Interviewer: The target is the CRISPR-associated endoribonuclease Cas2 from Gammaproteobacteria incertae sedis.

Target sequence: MKYYLVCFDIRDHRYRRRLARLLEGYGERVQYSVFELALRRDAQLHELLASIRALQQRHHETGNIRFYRLTLSCREASFTLDGSPVARFPGLVVA

Starting minibinder: SKEFEKLLAEIEKQKKAAEKVLAEVKAAGGDKDKLKKAKKKLKKISGKMYFLDRAAYYIKDPAKKKEAEKALDKLRKVMDKADDEYKAQIKALQ

Modelled complex:
């Protein structure tokens, strides 16, 4: 399981909407242009990147899209001001 | 509530602007200069949509959020039509 923080700055509204819908298939939207992703297989990252490249070509806009890898130590040290968890994905934790 | 009513008014203003641009694209008749001017207007509206979409995302009242999202969907549909018409005319020039 690999976790990423993904943020983007996309000018075109159609491209921006499509990118958001694509990312929703891999994780949670935590801010308007910020997602936390959980990728179970390395192939999922390659699939996602290929889909993004197709969107870039379709819309003639590269955009600023950044992937920050969240290792276990990064996730454990990360926090929010309201105390909600960072990159925990509560649906994946079984009590 | 004054900020919510301002948001709805701005969405409607941009939808009307988008309707005018759609008409301009349809009337361009393949004229490259008219299409370039229309595309610049579409880019401007798209930039304003970013702030409108973002404002709606942070609305806490579910009923108001849904109302804003419905208004934004109408604007989006007009913009999609204008983008599609623009692309069709550009392709026909090739």
């Amino acid at each position: 399981m690999k976790y990423y923080l993904v943020c983007f700055d996309i000018r075109d509204h159609r491209y921006r909407r499509r990118l958001a819908r694509l990312l929703e298939g891999y994780g949670e939207r935590v801010q308007y242009s910020v997602f936390e992703l959980a990728l179970r297989r390395d192939a999922q990252l390659h699939e996602l990147l290929a889909s993004i490249r197709a969107l870039q070509q379709r819309h003639h806009e590269t955009g600023n899209i950044r992937f920050y890898r969240l290792t276990l130590s990064c996730r454990e040290a990360s926090f929010t001001l309201d105390g909600s968890p960072v990159a925990r994905f509560p649906g994946l934790v079984v009590a | 509530s004054k900020e919510f009513e301002k948001l709805l008014a701005e969405i409607e203003k941009q939808k009307k602007a988008a309707e005018k641009v759609l008409a301009e694209v349809k009337a361009a008749g393949g004229d490259k200069d008219k299409l370039k001017k229309a595309k610049k207007k579409l880019k401007k509206i798209s930039g304003k949509m970013y702030f409108l979409d973002r404002a709606a995302y942070y609305i806490k009242d579910p009923a108001k959020k849904k109302e804003a999202e419905k208004a934004l969907d109408k604007l989006r549909k007009v913009m999609d039509k204008a983008d599609d018409e623009y692309k069709a005319q550009i392709k026909a020039l090739q």

All structures and changes in binding here are computed predictions, not measurements.

Do the binder edits M79I and D83H weaken or strengthen its grip?

Designer: They weaken it, the prediction says. The binder's Ile79 rests against target His13 as methionine did, and position 83, also in helix 3, remains marginal. However, binder Ser46 loses its hydrogen bonds to His13, and binder Asp80 its salt bridge to target Arg17. New contacts with His13 apparently cannot compensate.

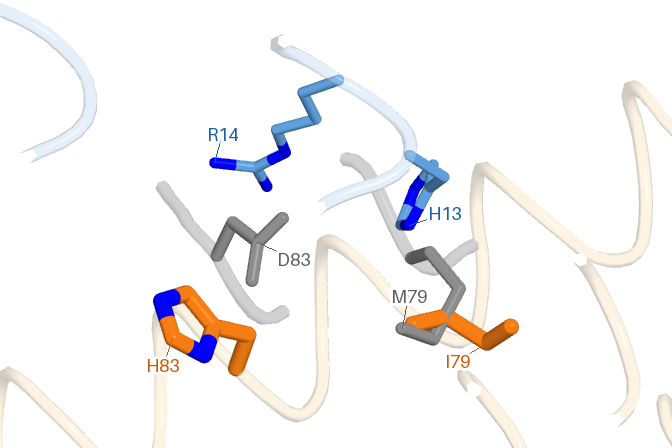
M79I and D83H beside target His13 and Arg14, with old side chains gray, new ones orange and target residues blue. Dashes in these pictures mark polar contacts in a single prediction; the text goes by what most predictions agree on, which may be fewer bonds.

Interviewer: Does D80N with D84E weaken binding?

Designer: Yes, it is predicted to. In helix 3, neutral Asn80 trades salt bridges with target Arg14 and Arg17 for a hydrogen bond to Arg14. The binder's Glu84 stays acidic but loses its bridge to Arg14, suggesting that placement matters alongside charge.

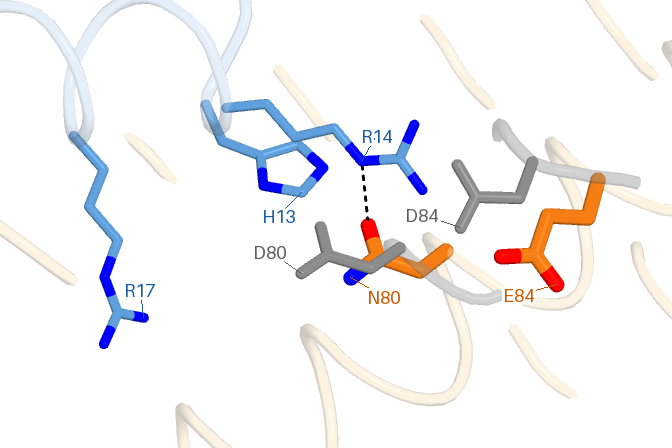
D80N and D84E with target His13, Arg14 and Arg17.

Interviewer: After Y50V, does the binder hold on more or less tightly?

Designer: More tightly in the model, so this candidate replaces the start as the reference. In helix 2, valine keeps tyrosine's contact with target Arg16 but gives up target Tyr32. Hydrogen bonds appear from binder Asp53 to Tyr32 and from binder Asp80 to target Arg14, which may explain the gain.

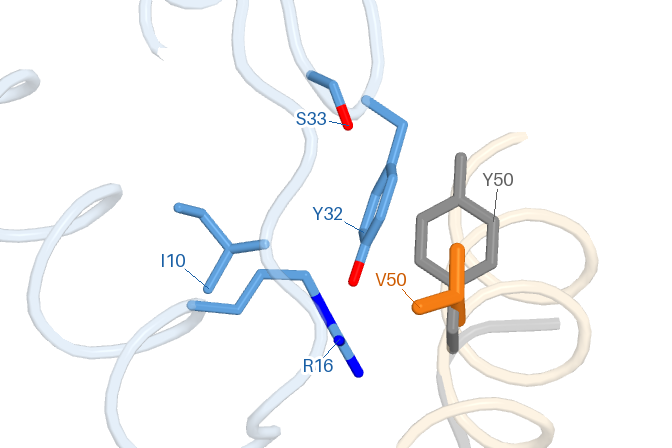
Y50V among target Ile10, Arg16, Tyr32 and Ser33.

Interviewer: Would A38L with K39L strengthen the grip?

Designer: No, predicted binding stays roughly where it was. Neither helix 2 position engages the target consistently, before or after, and the edits are not kept.

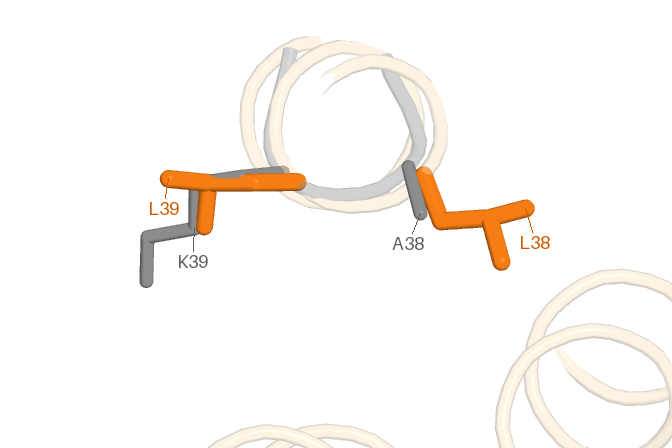
A38L and K39L, with no target residue near enough to draw.

Interviewer: Would K39L with D83E hurt the grip?

Designer: Yes, weaker binding is expected. Binder position 39 stays off the interface. The longer Glu83 adds a hydrogen bond to target His13 and a salt bridge to target Arg14, while remaining near the target's negatively charged Asp12. Those additions look helpful, so the contacts don't explain the loss.

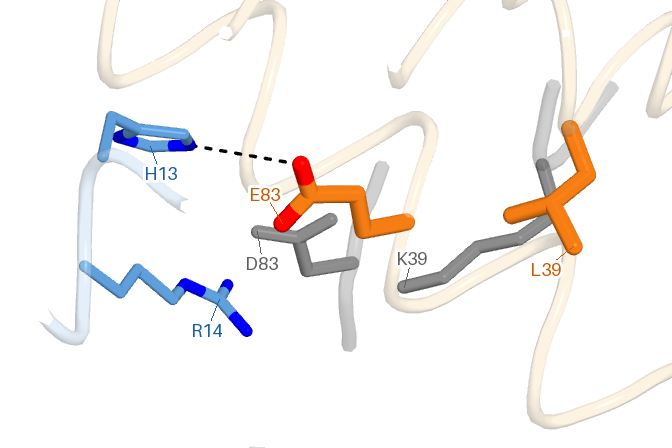
K39L and D83E, with target His13 and Arg14.

Interviewer: Would swapping the reference for a candidate with L42M and D83E improve things?

Designer: No, that is a predicted setback. Binder position 42, in helix 2, makes no lasting target contact either way. Glu83 again bridges to target Arg14, without the hydrogen bond, and the cause is again unclear.

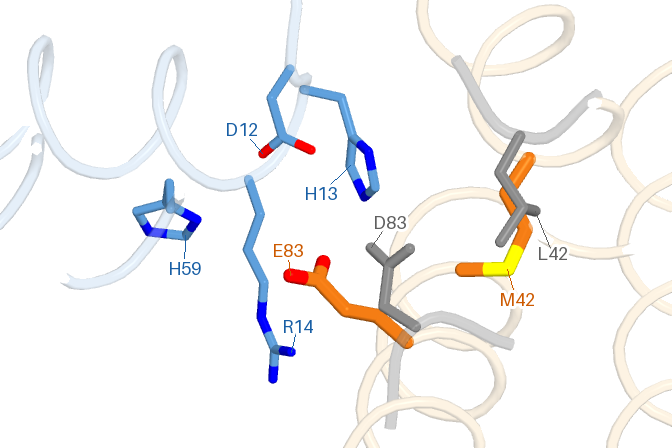
L42M and D83E, with target Asp12, His13, Arg14 and His59.

Interviewer: Do L52P and D83E loosen or tighten the hold?

Designer: They tighten the modelled hold, and both join Y50V in the reference. Binder Glu83 gains the same bonds to target His13 and Arg14 as it did alongside K39L, while binder Asp53 loses its hydrogen bond to target Tyr32. Position 52 stays outside the interface. Proline usually disrupts helices and might reshape helix 2, but the contacts don't reveal why this pairing helps.

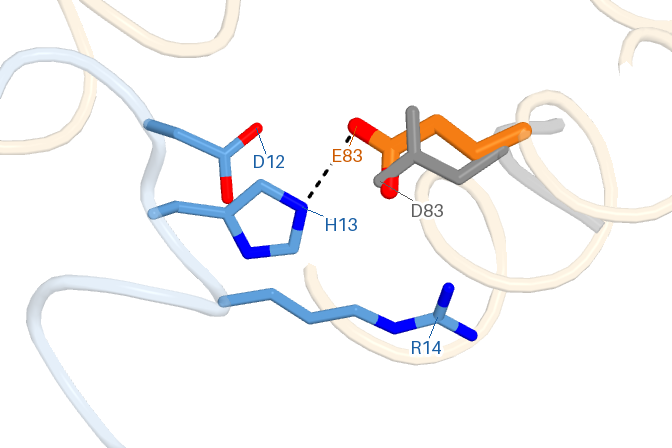
D83E beside target Asp12, His13 and Arg14.

Interviewer: Does S46A weaken binding?

Designer: Yes, predicted binding falls sharply. The binder's Ser46, in helix 2, hydrogen-bonds to the backbone of target His13. Alanine has no hydroxyl and only grazes target Arg11 and His13. Binder Val50 also loses contact with target Arg16, so the serine probably helps seat the helix.

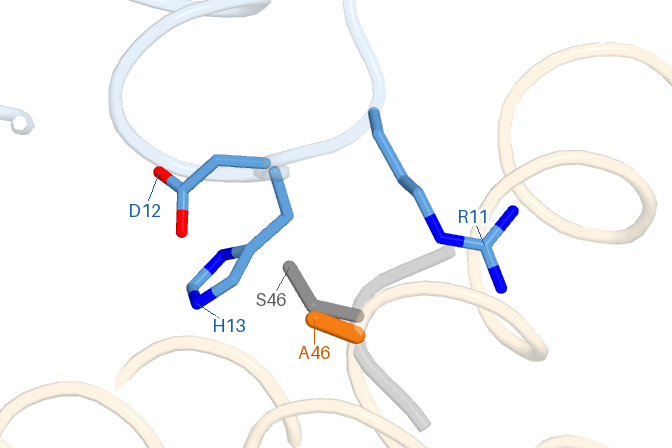
S46A near target Arg11, Asp12 and His13.

Interviewer: After K39L and V50Y, is binding tighter or looser?

Designer: Tighter, by prediction, and this becomes the reference. The restored binder Tyr50 reaches target Tyr32 as well as Arg16, while Leu39 remains out of contact. The extra aromatic packing may help, but valine was preferred earlier. The intervening edits may have changed that preference, or K39L may contribute.

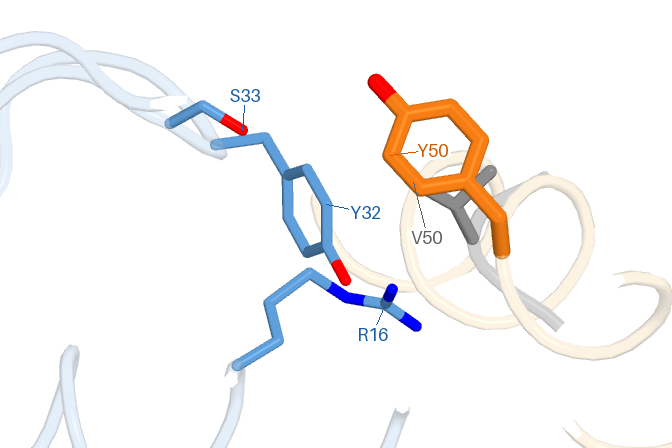
V50Y with target Arg16, Tyr32 and Ser33.

Interviewer: Would M49D with E83N strengthen the grip?

Designer: No, the computed grip is much weaker. In helix 2, Asp49 keeps methionine's contact with target His13 and adds a salt bridge to target Arg16. But binder Asn83 loses glutamate's bonds, and the bridges from binder Asp80 to target Arg17 and binder Asp84 to target Arg14 disappear. Those losses probably outweigh the gains.

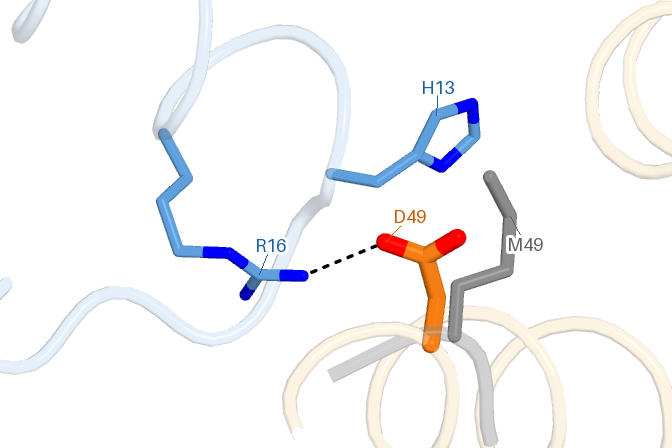
M49D beside target His13 and Arg16.

Interviewer: Would M79R with E83L hurt binding?

Designer: Yes, severely, in the prediction. No reliable bound arrangement emerges, so the new contacts are unknown. Binder Met79 lay against target His13, and Glu83 paired with target Arg14. Adding positive charge while removing an acid plausibly suits this arginine-rich patch poorly.

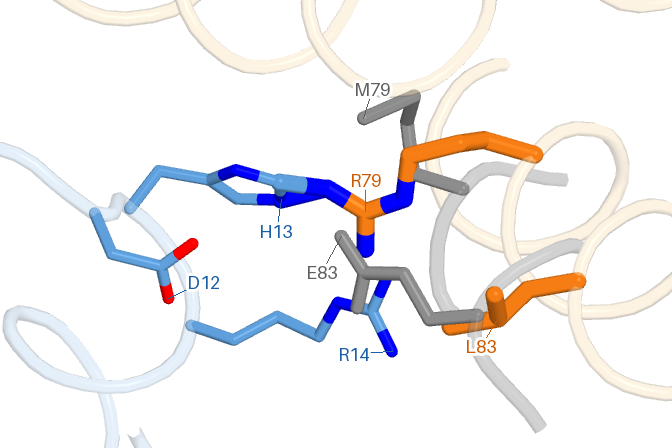
M79R and E83L with target Asp12, His13 and Arg14.

Interviewer: Would S46K improve on the reference?

Designer: No, it is a large predicted setback. Lysine touches target His13 but loses serine's hydrogen bond to its backbone. Target Arg17 also switches partners, from binder Asp80 to Asp73. As with alanine, the missing hydrogen bond is a likely cause.

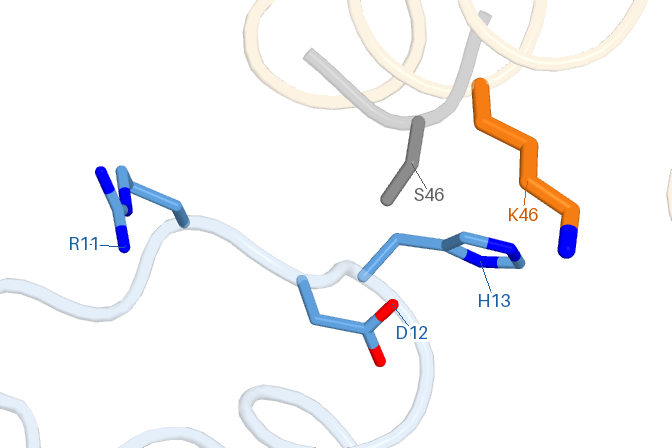
S46K near target Arg11, Asp12 and His13.

Interviewer: Do Y57K and D80Q weaken or strengthen the grip?

Designer: They greatly weaken the predicted grip and leave the binder's placement uncertain. Its Tyr57, in helix 2, lay against target Arg29, Gln31 and Tyr32, while its Asp80 paired with target Arg14 and Arg17. Losing the ring, the acid or both could be responsible.

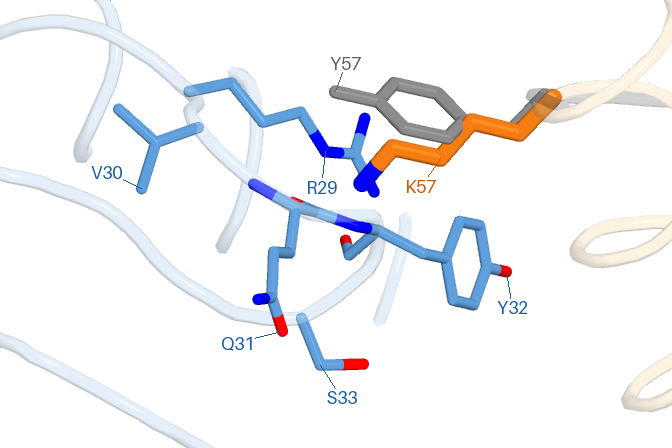
Y57K laid onto the reference's pose, with target Arg29, Gln31 and Tyr32.

Interviewer: Does Y50K with Y57S weaken binding?

Designer: Yes, by a wide margin in the model. Binder Lys50 keeps contact with target Arg16 and bridges to target Asp9, but leaves target Tyr32. The small Ser57 only brushes Tyr32, and binder Tyr58 stops packing against it too. New polar bonds seem a poor substitute for that aromatic cluster.

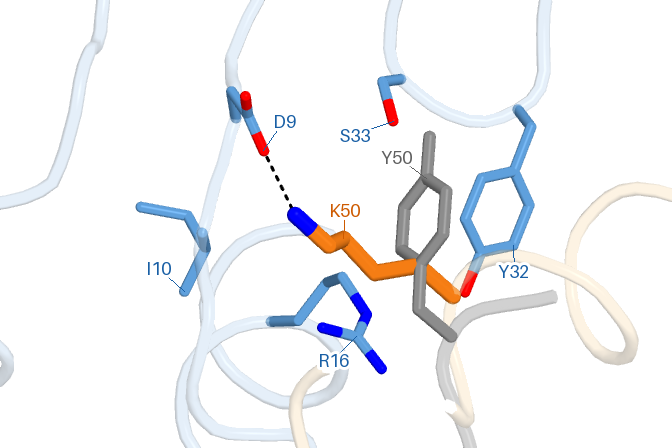
Y50K among target Asp9, Arg16 and Tyr32.

Interviewer: After R54N and Y57D, does the binder hold more or less firmly?

Designer: Far less firmly, as computed, with no trustworthy structure for the complex. Both original helix 2 side chains leaned on target Tyr32. Shorter polar replacements presumably cover it poorly, though neither edit can be blamed alone.

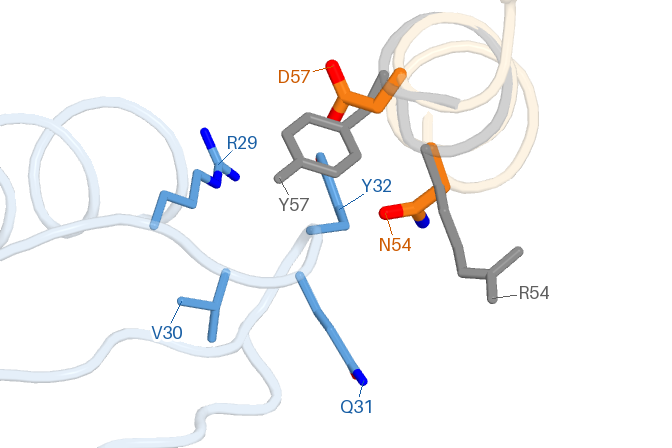
R54N and Y57D laid onto the reference's pose, with target Arg29, Val30, Gln31 and Tyr32.

Interviewer: Would D80L with E83H strengthen binding?

Designer: No, binding is expected to be far weaker, and the binder cannot be placed with confidence. The edits remove helix 3 acids that paired with target Arg14 and, for Asp80, target Arg17. Lost charge pairing is the likely explanation.

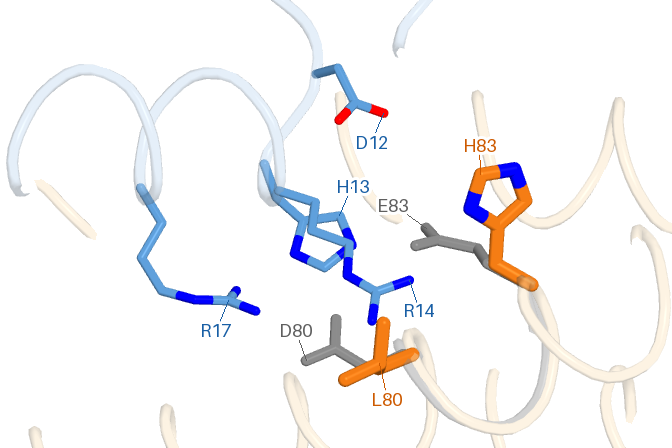
D80L and E83H laid onto the reference's pose, with target Asp12, His13, Arg14 and Arg17.

Interviewer: Which design is best overall?

Designer: The current reference, carrying K39L, L52P and D83E, with position 50 back to tyrosine. It is predicted to bind far better than the start, with a confidently modelled interface.

Final sequence: SKEFEKLLAEIEKQKKAAEKVLAEVKAAGGDKDKLKKALKKLKKISGKMYFPDRAAYYIKDPAKKKEAEKALDKLRKVMDKAEDEYKAQIKALQ

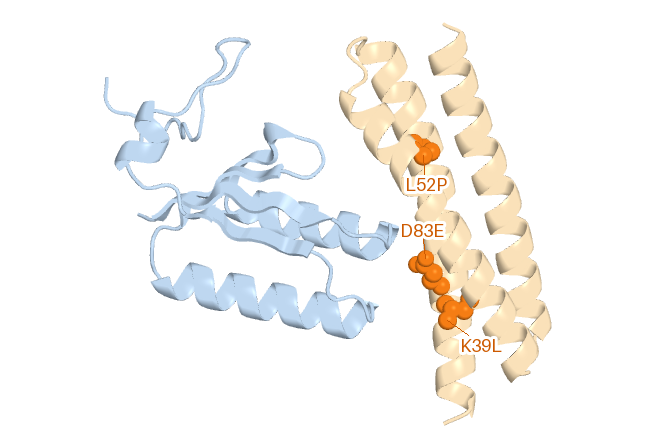
The final complex, with the target pale blue, the binder pale orange and the side chains from K39L, L52P and D83E as orange spheres.

Interviewer: What does this target want from a binder?

Designer: On binder helix 2, the predictions favor a small hydrogen-bonding serine at 46 for the backbone of target His13, the clearest single-position result. They also favor broad side chains, especially Tyr57 with Arg54 and Tyr58, around target Tyr32. Binder Asp53 pairs with target Arg16, and position 50 accepts valine or tyrosine, depending on context. The binder's nonpolar Met49 and Met79 both rest against target His13.

On helix 3, they favor acids at 80, 83 and 84 facing the target's Arg14 and Arg17 patch, although that evidence comes from paired edits, and D83E helps only in the candidate with L52P.

They argue against replacing the binder's Ser46, stripping its aromatic cluster, or making its acidic face neutral or positive. An extra salt bridge alone does not guarantee better predicted binding.